# Variants of an antibody Fv against a Cro-like protein

The starting design was an antibody Fv that sat across helices and adjoining loops of a Cro-like protein, with its heavy chain making most of the contacts. All structures and outcomes here were computed, and none has been tested experimentally.

Target: MTFNVNRLKAERIAANMTQEEVAERLGKKRTWYAKKESGITNVGVDDLAAIASVLNVTDVSIFFTKNVPETQHLYKKE

Starting Fv: VH: QVQLVQSGAEVKKPGASVKVSCKASGYIPPNFFIHWVRQAPGQGLEWMGYINVELGIAKYNEKFKGKATMTSDTSASTAYMELSSLRSDDTAVYYCAREEPKSRALAYWGQGTTVTVSS VL: DIVMTQSPSTLSASVGDRVTITCKASQSIDTRLAWYQQKPGKAPKLLISDASSLQSGVPSRFSGSGSGTEFTLTISSLQPDDFATYFCQQHYGTPLTFGQGTKLEIK

Binder residues carry H: for the heavy chain or L: for the light chain, and target residues have no prefix. Numbering is sequential along each chain.

The site had a charged side and a largely neutral one. On the charged side, H:Glu99 paired with Arg25, against which H:Phe33 and H:Tyr50 also lay. H:Arg104 formed salt bridges to Glu21 and Glu24, L:Arg32 paired with Glu21, and L:Thr94 hydrogen-bonded to Glu24. On the neutral side, CDR-H1 and CDR-H2 covered Leu26, Ala50, Ser53, Asn56 and Thr58. Each trial was compared with the reference, the best design up to that point.

## Trial 1: H:E99R

H:E99R was predicted to weaken binding. In CDR-H3, H:Glu99 had formed a salt bridge with Arg25, and arginine would put a positive charge opposite another. Repulsion was a likely cause, although the variant could not be placed reliably on the target.

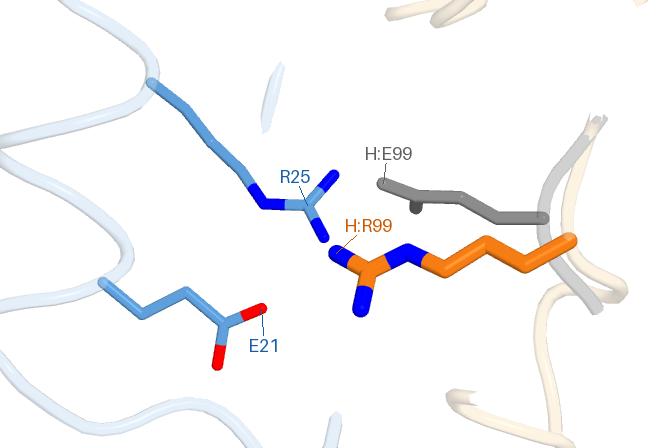
H:E99R overlaid on the reference pose near Glu21 and Arg25, with the old side chain gray, the new one orange and target residues blue. The close-ups each come from a single predicted structure, whose polar contacts are dashed; the description keeps to bonds found in a majority of the models.

## Trial 2: L:R32K

With L:R32K, predicted binding was about the same, and arginine stayed. The CDR-L1 arginine had paired with Glu21, whereas lysine only grazed Asn16. That salt bridge seemed dispensable, at least while a positive charge remained nearby.

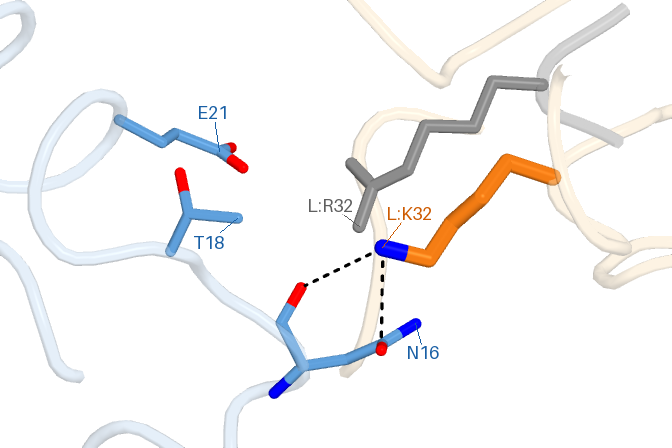
L:R32K with Asn16, Thr18 and Glu21.

## Trial 3: H:R104I

The H:R104I variant was predicted to bind worse. H:Arg104 had reached from CDR-H3 to pair with Glu21 and Glu24, despite lying close to the like charge of Arg25. Isoleucine, short and nonpolar, could supply neither salt bridge, and the variant had no dependable pose.

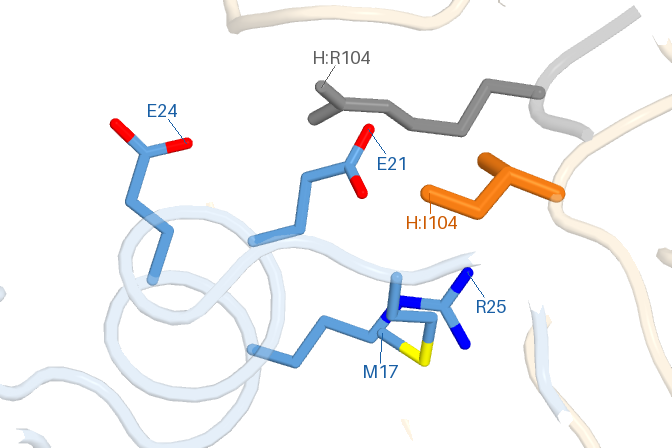
H:R104I with Met17, Glu21, Glu24 and Arg25.

## Trial 4: H:R104Q

Predicted binding was also weaker with H:R104Q, and the pose was again uncertain. Glutamine could offer hydrogen bonds but no charge to match the glutamates. Taken with isoleucine, this suggested that the position needed arginine's charge, its reach, or both.

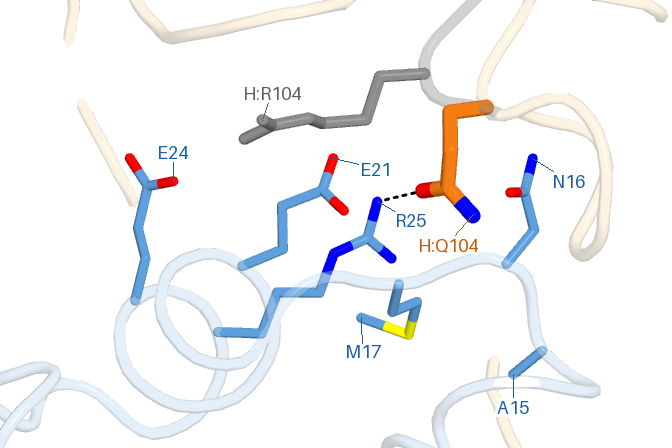
H:R104Q with target residues including Glu21, Glu24 and Arg25.

## Trial 5: H:N31F

H:N31F left predicted binding essentially unchanged and was not kept. The CDR-H1 asparagine had touched Ser53 and Asn56 and hydrogen-bonded to the Ser53 backbone; phenylalanine simply rested against Ser53. Among other shifts, Glu24 exchanged H:Arg104 for H:Lys59 as its salt-bridge partner, so gains and losses may have cancelled.

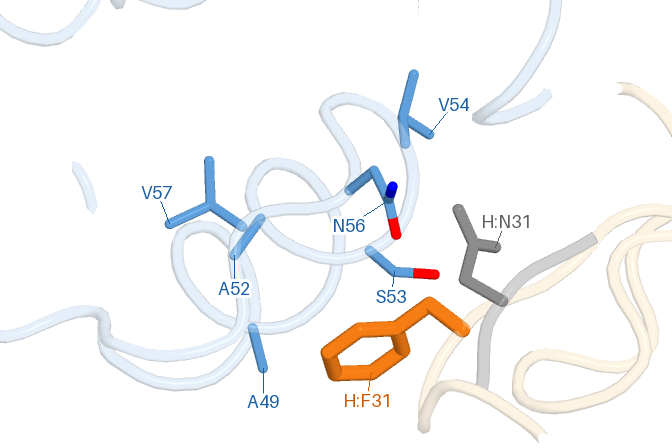
H:N31F with target residues including Ser53, Val54 and Asn56.

## Trial 6: H:A105S

H:A105S made no appreciable difference to predicted binding, and the reference stood. Neither alanine nor serine made a lasting target contact from this CDR-H3 position, so the added hydroxyl apparently had nothing to engage.

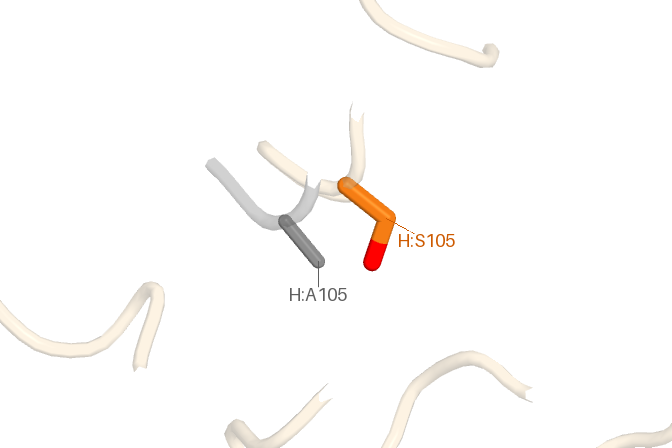
H:A105S, with no target residue near enough to show.

## Trial 7: L:H91N

L:H91N was predicted to strengthen binding, and the variant became the reference. The CDR-L3 histidine had made no persistent target contact, and asparagine only brushed Glu21. Meanwhile, H:Arg104 gave up its salt bridge to Glu24 and gained hydrogen bonds to the backbones of Ala15 and Asn16. Hydrogen bonds from H:Tyr50 to Glu24 and from the H:Lys102 backbone to Asn16 were lost. The smaller residue may have let CDR-H3 settle differently, but this mixed exchange did not clearly explain the gain.

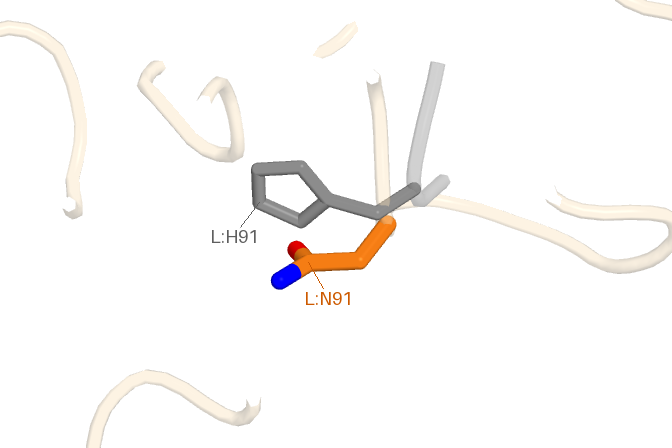
L:H91N, with no target residue within drawing distance.

## Trial 8: H:Y50S

Predicted binding was far weaker with H:Y50S. The CDR-H2 tyrosine had lain against Arg25, and an aromatic ring suits both the flat charged head and the aliphatic stem of arginine. Serine was probably too small to replace that surface, and no reliable pose emerged.

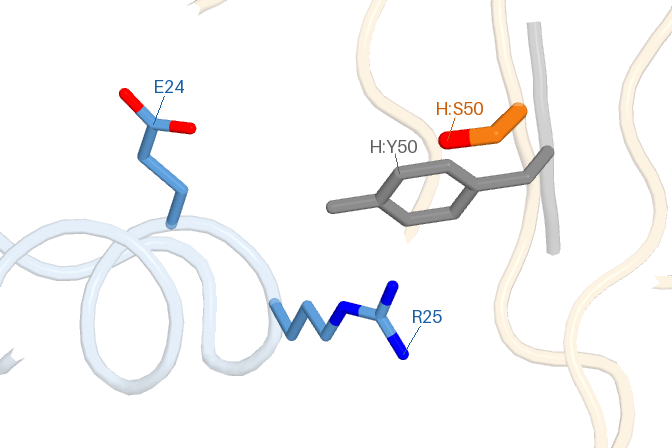
H:Y50S with Glu24 and Arg25.

## Trial 9: H:K59M

With H:K59M, the Fv was predicted to bind worse. In the current reference, this CDR-H2 lysine both lay against Glu24 and formed a salt bridge with it. Methionine preserved the packing alone, which pointed to the charge as the useful feature.

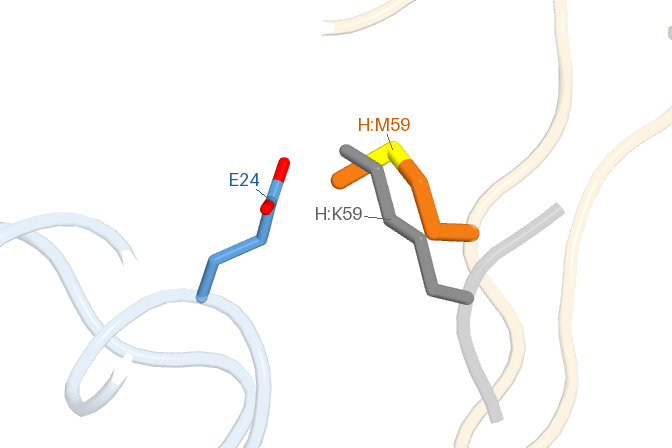
H:K59M with Glu24.

## Trial 10: H:N52Q

H:N52Q gave weaker predicted binding. The CDR-H2 asparagine had lightly touched Ser53 and Val54, while glutamine only skimmed Ser53. An extra methylene may have misplaced the amide, though such faint contacts explained little.

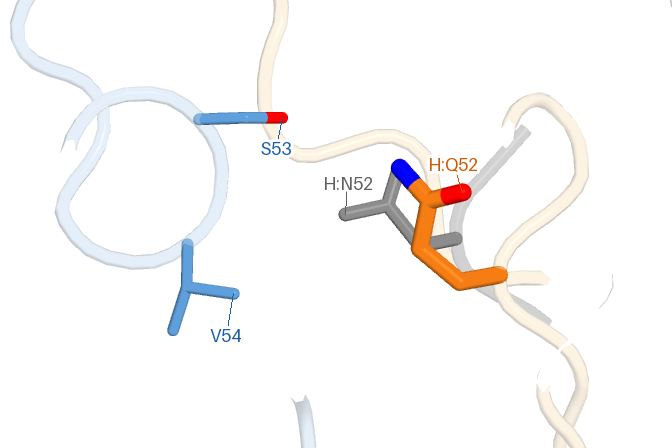
H:N52Q with Ser53 and Val54.

## Trial 11: L:L96W

The L:L96W variant was predicted to bind better, and the mutation was carried forward with L:H91N. Leucine in CDR-L3 had made no consistent target contact, whereas tryptophan just reached Arg25. The H:Lys102 backbone also regained its hydrogen bond to Asn16. With so little direct contact, the larger ring may have helped by filling space and supporting neighboring loops.

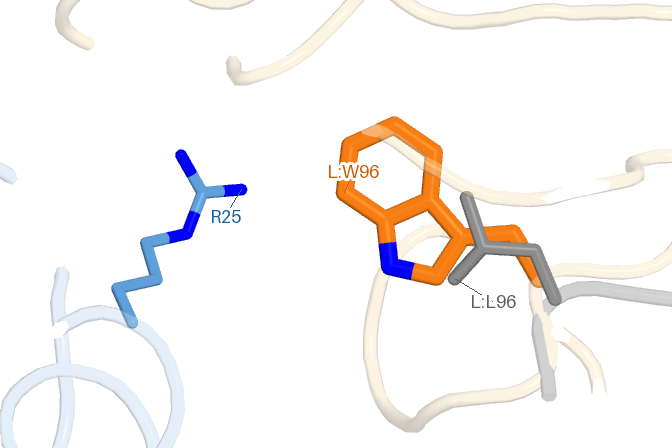
L:L96W with Arg25.

## Trial 12: H:Y50R

H:Y50R was predicted to weaken binding greatly, and the variant could not be positioned with confidence. It replaced the ring beside Arg25 with a positive side chain, inviting repulsion. Since neutral serine had also fared badly, loss of the tyrosine's packing was the simplest shared explanation.

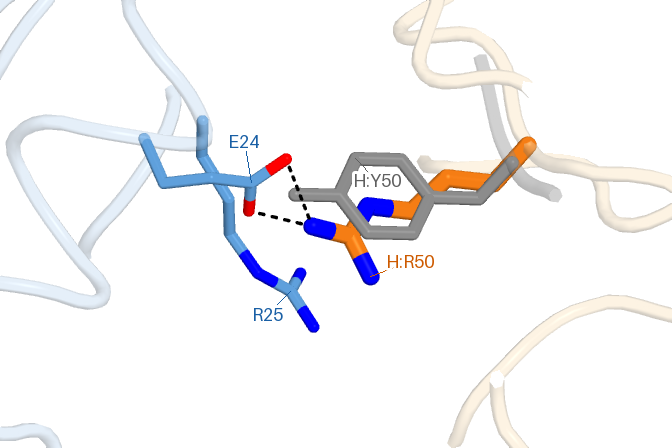
H:Y50R with Glu24 and Arg25.

## Trial 13: H:N31D

With H:N31D, predicted binding was much weaker. Both asparagine and aspartate lay against Asn56, so the contacts did not account for the drop. Phenylalanine had been tolerated in an earlier reference, which hinted that the trouble was a negative charge near the target's backbone carbonyls.

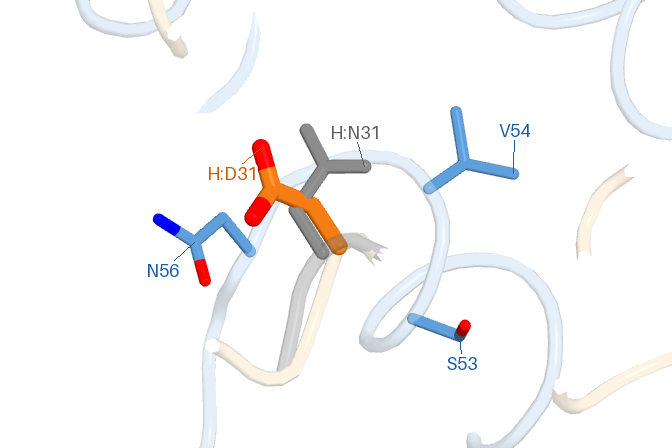
H:N31D with Ser53, Val54 and Asn56.

## Trial 14: L:T94Y

The Fv carrying L:T94Y was predicted to bind far worse. Threonine in CDR-L3 had nestled against Glu24 and hydrogen-bonded to it. Tyrosine holds its hydroxyl much farther out and may have crowded the site, but there was no trustworthy pose to confirm this.

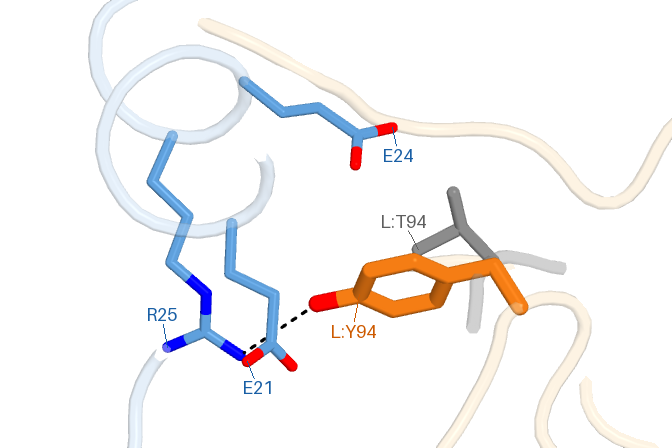
L:T94Y with Glu21, Glu24 and Arg25.

## Trial 15: H:F33V

Predicted binding was stronger with H:F33V, which joined the two light-chain mutations in the reference. Phenylalanine had pressed against Arg25 and Val54, while valine scarcely reached Arg25. Elsewhere in CDR-H1, however, H:Pro30 gained a backbone hydrogen bond to Ser53 and contact with Val57, and H:Asn31 hydrogen-bonded to the Val54 backbone. H:Glu54 lost its hydrogen bond to Ser53. Removing bulk plausibly let CDR-H1 sit closer to the target.

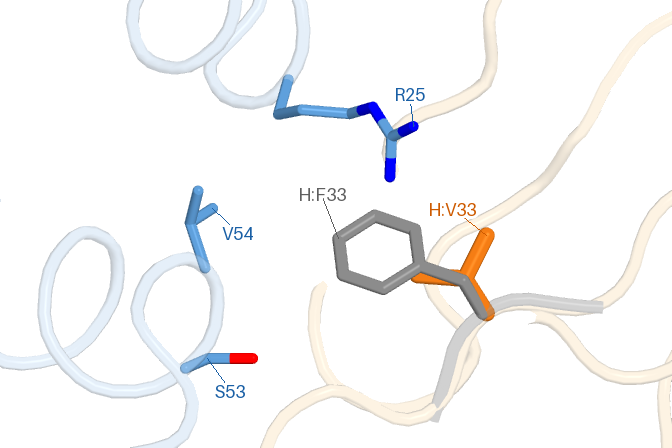
H:F33V with Arg25, Ser53 and Val54.

## Trial 16: H:P30L

After H:P30L, predicted binding stayed about level, so proline was retained. Both residues touched Asn56 and Thr58 and hydrogen-bonded to Ser53 through their backbones. Leucine traded contact with Val57 for packing against Ser53 and added a backbone hydrogen bond to Asn56, without evident benefit.

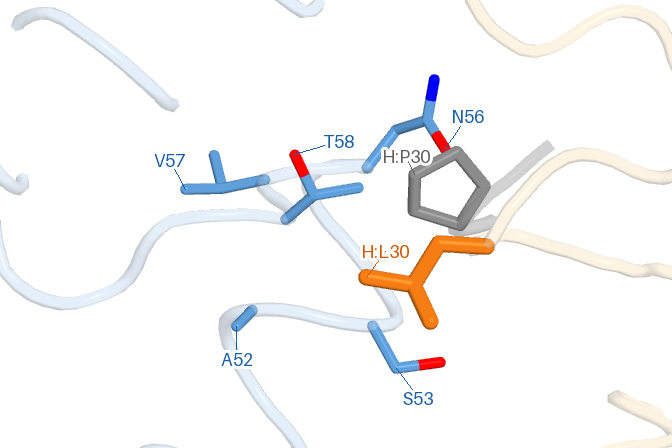
H:P30L with Ala52, Ser53, Asn56, Val57 and Thr58.

## The design with H:F33V, L:H91N and L:L96W

The best design combined H:F33V, L:H91N and L:L96W. It was predicted to bind far better than the start, with a confidently modelled interface.

Final Fv: VH: QVQLVQSGAEVKKPGASVKVSCKASGYIPPNFVIHWVRQAPGQGLEWMGYINVELGIAKYNEKFKGKATMTSDTSASTAYMELSSLRSDDTAVYYCAREEPKSRALAYWGQGTTVTVSS VL: DIVMTQSPSTLSASVGDRVTITCKASQSIDTRLAWYQQKPGKAPKLLISDASSLQSGVPSRFSGSGSGTEFTLTISSLQPDDFATYFCQQNYGTPWTFGQGTKLEIK

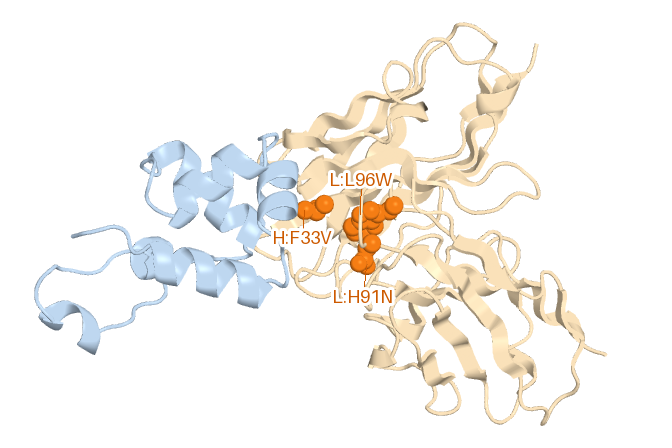
The final complex, with the target pale blue, the binder pale orange and the side chains changed by H:F33V, L:H91N and L:L96W as orange spheres.

On the charged side of this target, the predictions favored complementary partners: glutamate at H:99 and a tyrosine ring at H:50 for Arg25, with lysine at H:59 and a compact threonine at L:94 for Glu24. Arginine was preferred at H:104, though it was tested only while it paired with the glutamates, and in the final model it bonded to the Ala15 backbone. L:32, near Glu21, accepted arginine or lysine.

On the neutral side, the predictions favored a close fit along Ser53 to Thr58, with proline or leucine at H:30, an uncharged residue at H:31 and asparagine over glutamine at H:52. H:Leu55 and H:Ile57 supplied nonpolar contacts but were never varied. Valine at H:33, asparagine at L:91 and tryptophan at L:96 were favored despite hardly touching the target, probably because they helped other residues fit.

The changes to avoid, by these predictions, were removing the ring at H:50, placing arginine at H:50 or H:99 opposite Arg25, neutralizing H:59 or H:104, putting aspartate at H:31, and introducing a bulky ring at L:94.